# Side-chain swaps in an antibody Fv against ribosomal protein S14

The target is 30S ribosomal protein S14 from Bifidobacterium callimiconis.

Target sequence: MTWEKSNEEYQNTVSTFPFTLRNGDSFPNNMSDDGGKSTLYAEGWGQDQAYFYWECSTERYILDNHQTDSAGTQEALNDLRKMTETNWYKTYIEDPDNNFVNDVITPAGLGDVSMLQEFYQSDCIWYRKINNIN

Starting Fv, numbered sequentially along each chain: VH: EVQLLESGGGLVQPGGSLRLSCAASGFTLRSYSMSWVRQAPGKGLEWVSAIQHRRKPKYYADSVKGRFTISRDNSKNTLYLQMNSLRAEDTAVYYCARLEITPDGIKPLWGRGTLVTVSS VL: QSVLTQPPSVSAAPGQKVTISCSGSSSNIGSGDVSWYQQLPGTAPKLLIYDNNKRPSGIPDRFSGSKSGTSATLGITGLQTGDEADYYCGTLLHSLLVWVFGGGTKLTVL

All structures and binding effects here are model predictions, and experiments might show otherwise.

## 1. Light-chain serine 31 to arginine

Ser31, in CDR-L1, grazes target Asp34, Gly35 and Gly36. How does arginine affect affinity relative to the parent, the best design so far?

Prediction: No discernible effect. Arginine meets target Gly36 and hydrogen-bonds to Ser38, but these loop contacts apparently add little. Like any swap that brings no improvement, it is dropped.

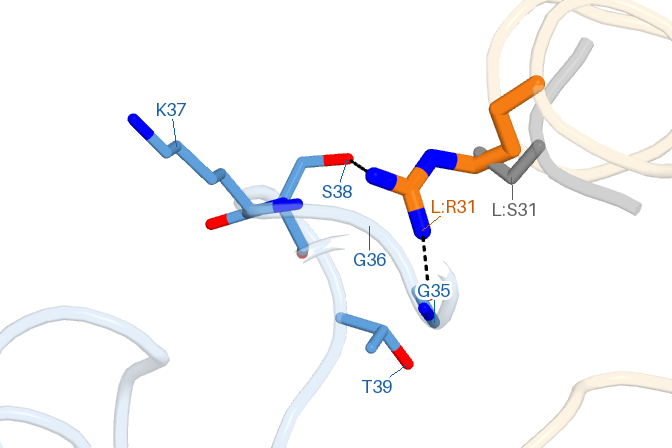
Light-chain serine 31 (gray, overlaid on the new pose) to arginine (orange), beside target Gly36 and Ser38 (blue). Each close-up shows one of several predicted models, with close polar atoms joined by dashes; a bond that most other predictions lack is treated as absent in the text.

## 2. Heavy-chain isoleucine 101 to leucine

Ile101, in CDR-H3, rests against target Ile125. Does the leucine variant gain or lose affinity?

Prediction: Neither; affinity is conserved. Leucine only brushes Ile125, suggesting that a snug fit here is dispensable.

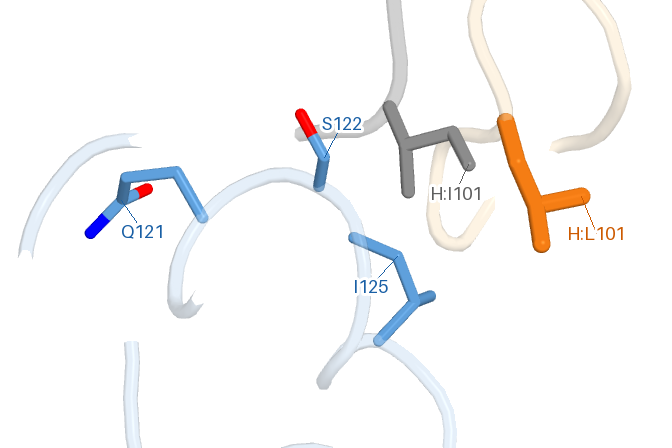
Heavy-chain isoleucine 101 to leucine, near target Ser122 and Ile125.

## 3. Heavy-chain arginine 54 to glycine

Arg54, in CDR-H2, lies against target Phe52, Phe100 and Phe119, forms salt bridges with Glu55 and Asp123, and makes a backbone hydrogen bond with Glu94. What happens to binding with glycine?

Prediction: It gets far weaker, and no reliable complex emerges. Removing the side chain probably costs both the aromatic packing and the charge pairing.

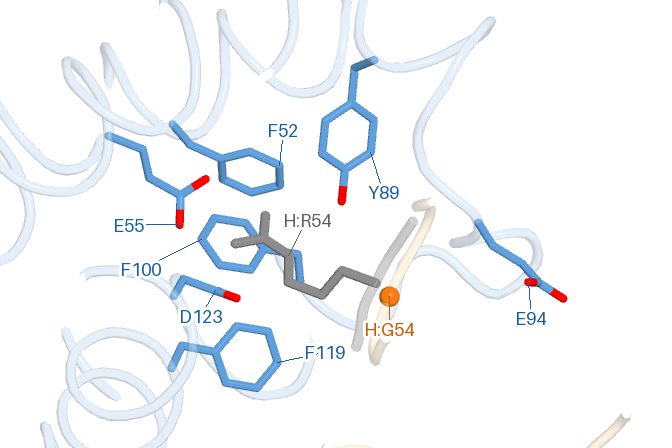
Heavy-chain arginine 54 to glycine, overlaid on the parent's pose among target Phe52, Glu55, Phe100 and Asp123.

## 4. Heavy-chain arginine 54 to serine

The parent retains Arg54 among those target phenylalanines and acids. Does a small polar serine give enhanced affinity?

Prediction: No, greatly diminished, again without a dependable pose. Serine can hydrogen-bond, but presumably lacks the reach and charge this pocket needs.

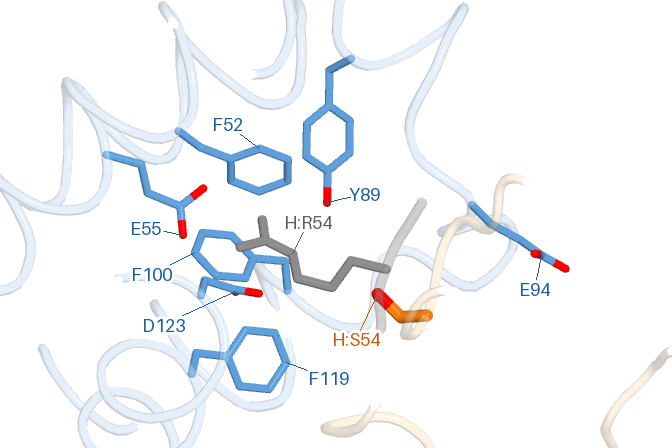
Heavy-chain arginine 54 to serine, overlaid on the parent's pose among target Glu55, Phe119 and Asp123.

## 5. Heavy-chain proline 103 to glycine

Pro103, in CDR-H3, skims target Gln121, Ile125 and Arg128. With flexible glycine here, would binding get stronger?

Prediction: No, it would stay about the same. Glycine grazes target Asp34 and Ile125. Heavy-chain Thr28 gains a hydrogen bond to target Glu118, perhaps offset by heavy-chain Asp104 approaching the like-charged target Asp34.

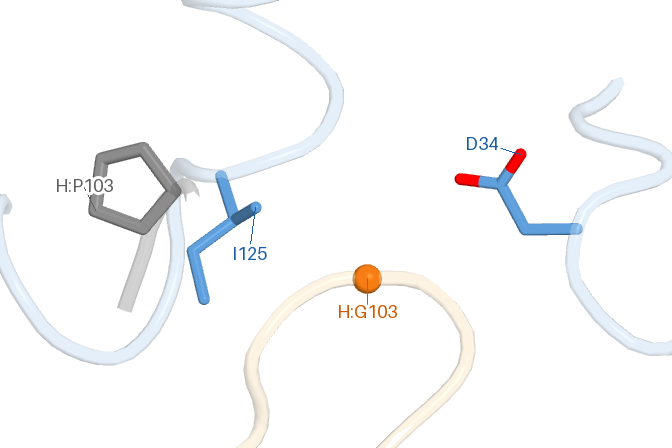
Heavy-chain proline 103 to glycine, with the parent overlaid on the new pose, near target Asp34 and Ile125.

## 6. Heavy-chain proline 57 to isoleucine

Pro57, in CDR-H2, makes only glancing contact with target Tyr92. What is the effect of isoleucine on affinity?

Prediction: Affinity increases, and this variant becomes the parent. Ile57 nestles against target Ala42 and Trp45, while heavy-chain Ile101 and light-chain His94 and Leu96 gain packing contacts. Better nonpolar coverage seems to outweigh two lost salt bridges, from heavy-chain Arg55 to target Asp48 and from heavy-chain Lys58 to target Glu94.

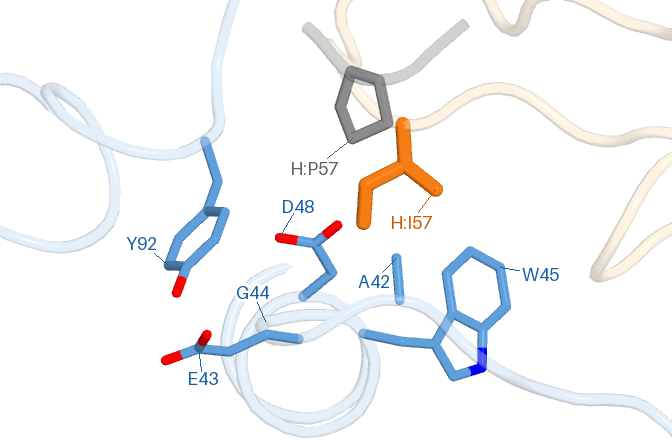
Heavy-chain proline 57 to isoleucine, beside target Ala42, Trp45 and Tyr92.

## 7. Light-chain serine 95 to threonine

In the new parent, Ser95 of CDR-L3 hydrogen-bonds to target Ser32. Does threonine gain or lose affinity?

Prediction: Neither. Threonine, with its extra methyl group, leans on target Trp45 instead, apparently an even trade for the hydrogen bond.

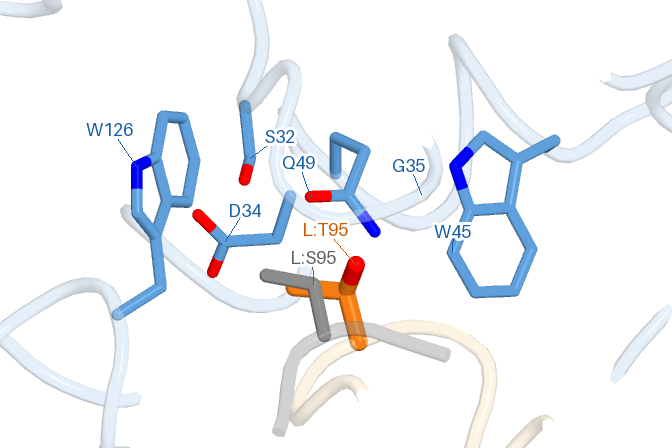
Light-chain serine 95 to threonine, near target Ser32 and Trp45.

## 8. Heavy-chain tyrosine 59 to arginine

Tyr59, in CDR-H2, sits against target Trp45. What happens to binding if we choose arginine?

Prediction: It gets weaker. Arginine scarcely reaches target Ala42, and the pose shifts. Heavy-chain Arg55 recovers its salt bridge, but heavy-chain His53, Ile57 and Ile101 each lose a packing contact. A positive charge may suit this largely nonpolar patch poorly.

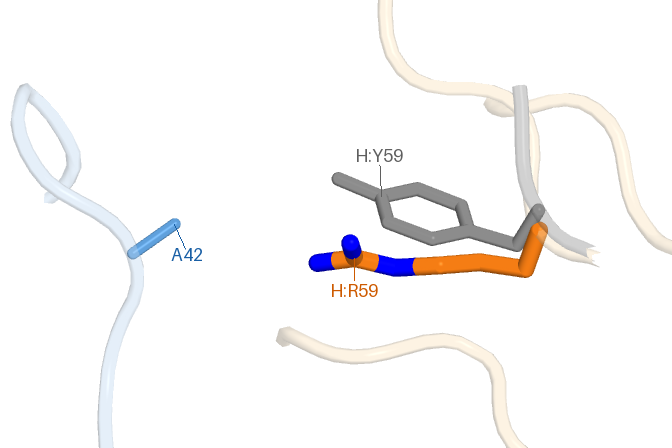
Heavy-chain tyrosine 59 to arginine, with the parent overlaid on the new pose, near target Ala42.

## 9. Light-chain aspartate 33 to tryptophan

Asp33, in CDR-L1, has no lasting contact with the target. Does bulky tryptophan give enhanced affinity?

Prediction: No, comparable. Tryptophan finds no stable partner either, so the extra bulk seems to go unused.

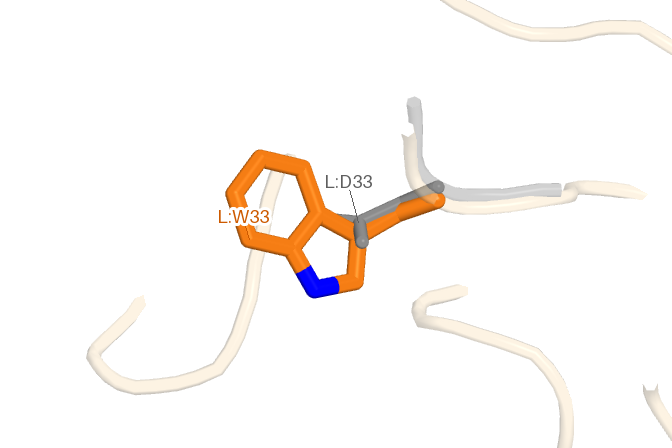
Light-chain aspartate 33 to tryptophan, with the parent overlaid on the new pose and no target residue close enough to draw.

## 10. Heavy-chain isoleucine 106 to alanine

Ile106, in CDR-H3, presses on target Ile125. If the binder carried alanine, would binding get stronger?

Prediction: No, it would weaken instead. Alanine loses regular contact with the target, probably because it is too short to cover Ile125.

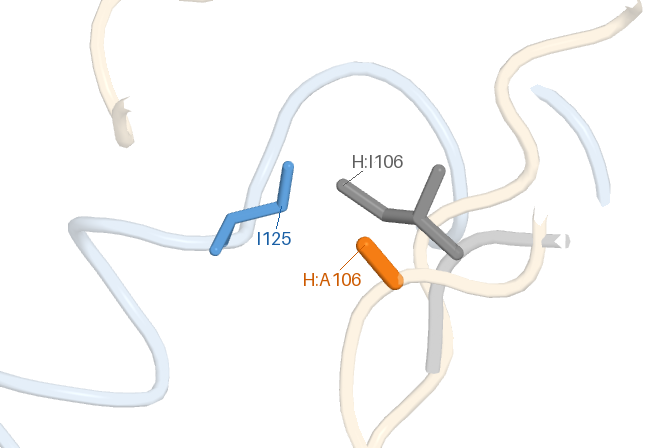
Heavy-chain isoleucine 106 to alanine, beside target Ile125.

## 11. Heavy-chain histidine 53 to aspartate

His53, in CDR-H2, lies against target Phe119 and Ser122. How does aspartate affect affinity?

Prediction: Affinity decreases sharply. The ring's packing disappears, and the new carboxylate sits near target Asp123, where repulsion is likely. Heavy-chain Ile101 and light-chain His94 and Leu96 also lose contacts, and new polar bonds elsewhere do not compensate.

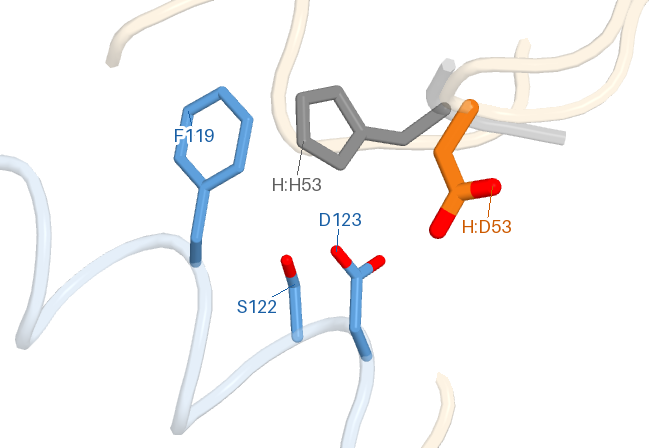
Heavy-chain histidine 53 to aspartate, beside target Phe119, Ser122 and Asp123.

## 12. Heavy-chain serine 31 to tyrosine

This Ser31, in CDR-H1, just brushes target Ser122. Does the tyrosine variant gain or lose affinity?

Prediction: It gains affinity and becomes the parent. Tyrosine packs against target Met115 and Phe119 and hydrogen-bonds to target Asp103. A ring tipped with a hydroxyl plausibly suits a nonpolar surface bordered by an acid.

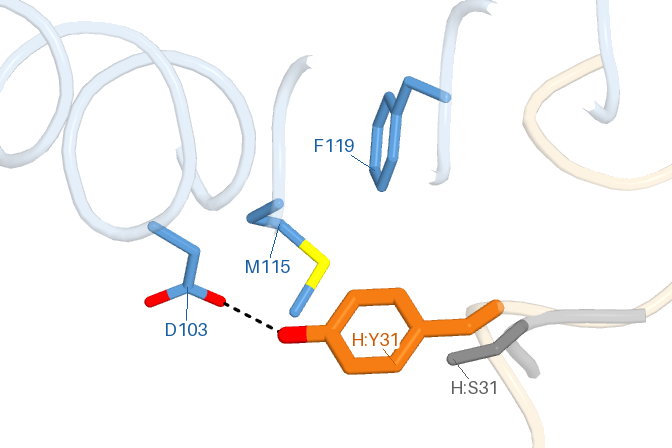
Heavy-chain serine 31 to tyrosine, beside target Asp103, Met115 and Phe119.

## 13. Heavy-chain arginine 54 to phenylalanine

Arg54 still touches target Phe52, Phe100 and Phe119 and pairs with Glu55 and Asp123. What happens to binding with an aromatic ring here?

Prediction: It gets far weaker, with no trustworthy pose. Bulk alone appears insufficient: like glycine and serine, phenylalanine offers the two acids no positive charge.

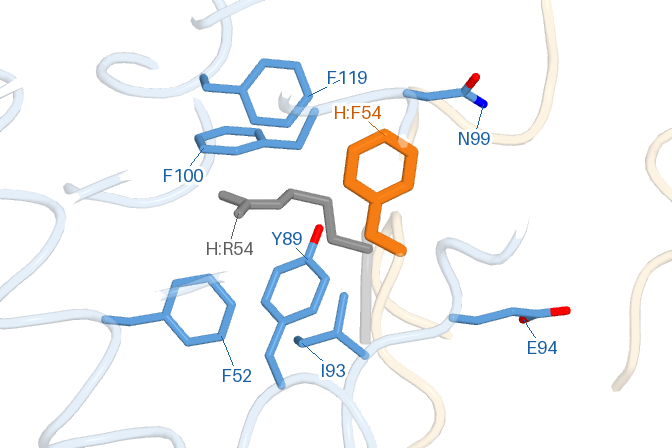
Heavy-chain arginine 54 to phenylalanine, among target Phe52, Phe100 and Phe119.

## 14. Heavy-chain proline 103 to aspartate

Pro103 now rests on target Gln121. Does the aspartate variant show enhanced affinity?

Prediction: No, comparable. Aspartate merely skims target Arg128. Heavy-chain Ile57 and Tyr59 leave target Trp45, while light-chain Ser95 meets it and heavy-chain Arg55 regains its salt bridge. As with glycine, the position appears tolerant.

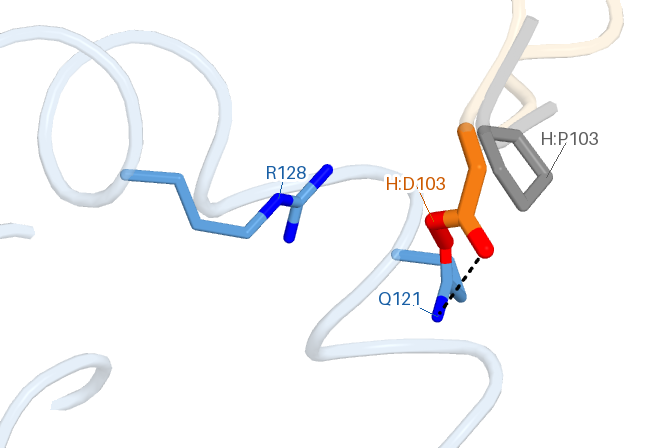
Heavy-chain proline 103 to aspartate, near target Gln121 and Arg128.

## 15. Light-chain leucine 93 to serine

Leu93, in CDR-L3, touches target Gly35. If the binder carried serine, would binding get stronger?

Prediction: Yes, much stronger, and this variant becomes the parent. Serine settles against target Asp34, and the backbone of neighboring light-chain His94 gains a hydrogen bond to that residue. A smaller, polar side chain may let the two loops fit more closely.

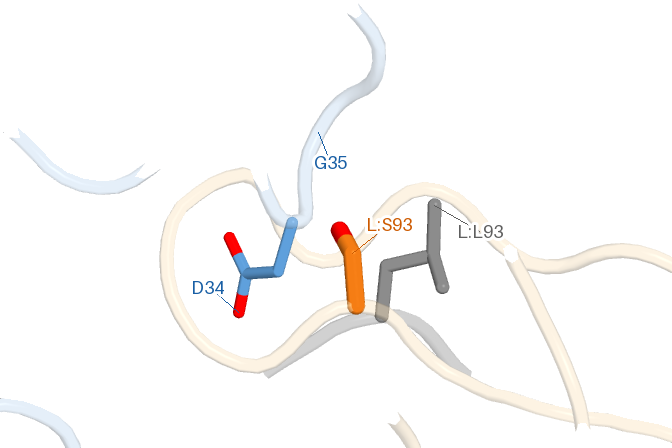
Light-chain leucine 93 to serine, beside target Asp34 and Gly35.

## 16. Heavy-chain tyrosine 59 to methionine

Tyr59 now lies against target Tyr41 and Trp45 and hydrogen-bonds to the backbone of Ala42. What is the effect of methionine on affinity?

Prediction: No discernible effect. Methionine only grazes target Thr39, so the contacts do not explain the tolerance. Arginine's earlier penalty may owe more to its charge or the shifted pose than to losing the ring.

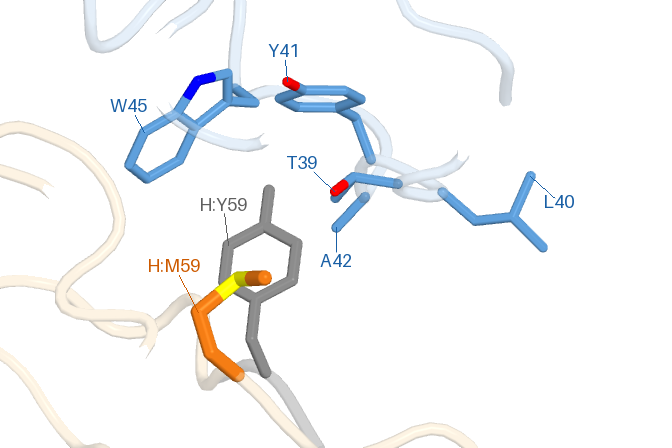
Heavy-chain tyrosine 59 to methionine, near target Thr39, Tyr41, Ala42 and Trp45.

## What the predictions favor

The best design is variant 15, combining heavy-chain proline 57 to isoleucine, heavy-chain serine 31 to tyrosine and light-chain leucine 93 to serine. It is predicted to bind far better than the starting Fv, with a confidently modelled interface.

Final Fv: VH: EVQLLESGGGLVQPGGSLRLSCAASGFTLRYYSMSWVRQAPGKGLEWVSAIQHRRKIKYYADSVKGRFTISRDNSKNTLYLQMNSLRAEDTAVYYCARLEITPDGIKPLWGRGTLVTVSS VL: QSVLTQPPSVSAAPGQKVTISCSGSSSNIGSGDVSWYQQLPGTAPKLLIYDNNKRPSGIPDRFSGSKSGTSATLGITGLQTGDEADYYCGTLSHSLLVWVFGGGTKLTVL

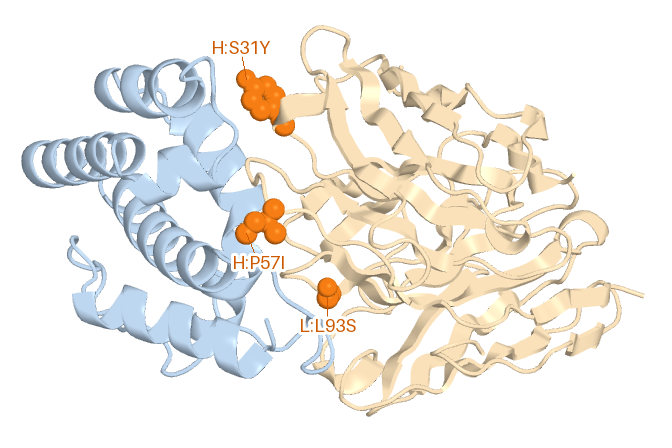
The final complex, with the target pale blue, the binder pale orange and the changed side chains as orange spheres.

The predictions favor an interface anchored by heavy-chain Arg54, whose length and positive charge suit a pocket of target phenylalanines and acids. Around it, they favor rings at heavy-chain 31 and 53 against target Phe119, and branched nonpolar side chains at heavy-chain 57 and 106 against target Trp45 and Ile125, respectively. At light-chain 93, they favor a small polar residue beside target Asp34.

Heavy-chain 101 and 103 and light-chain 31, 33 and 95 tolerate the swaps tried, with no predicted gain. The changes to avoid are replacing heavy-chain Arg54, placing an acid at heavy-chain 53 near target Asp123, putting arginine at heavy-chain 59, and shortening heavy-chain Ile106.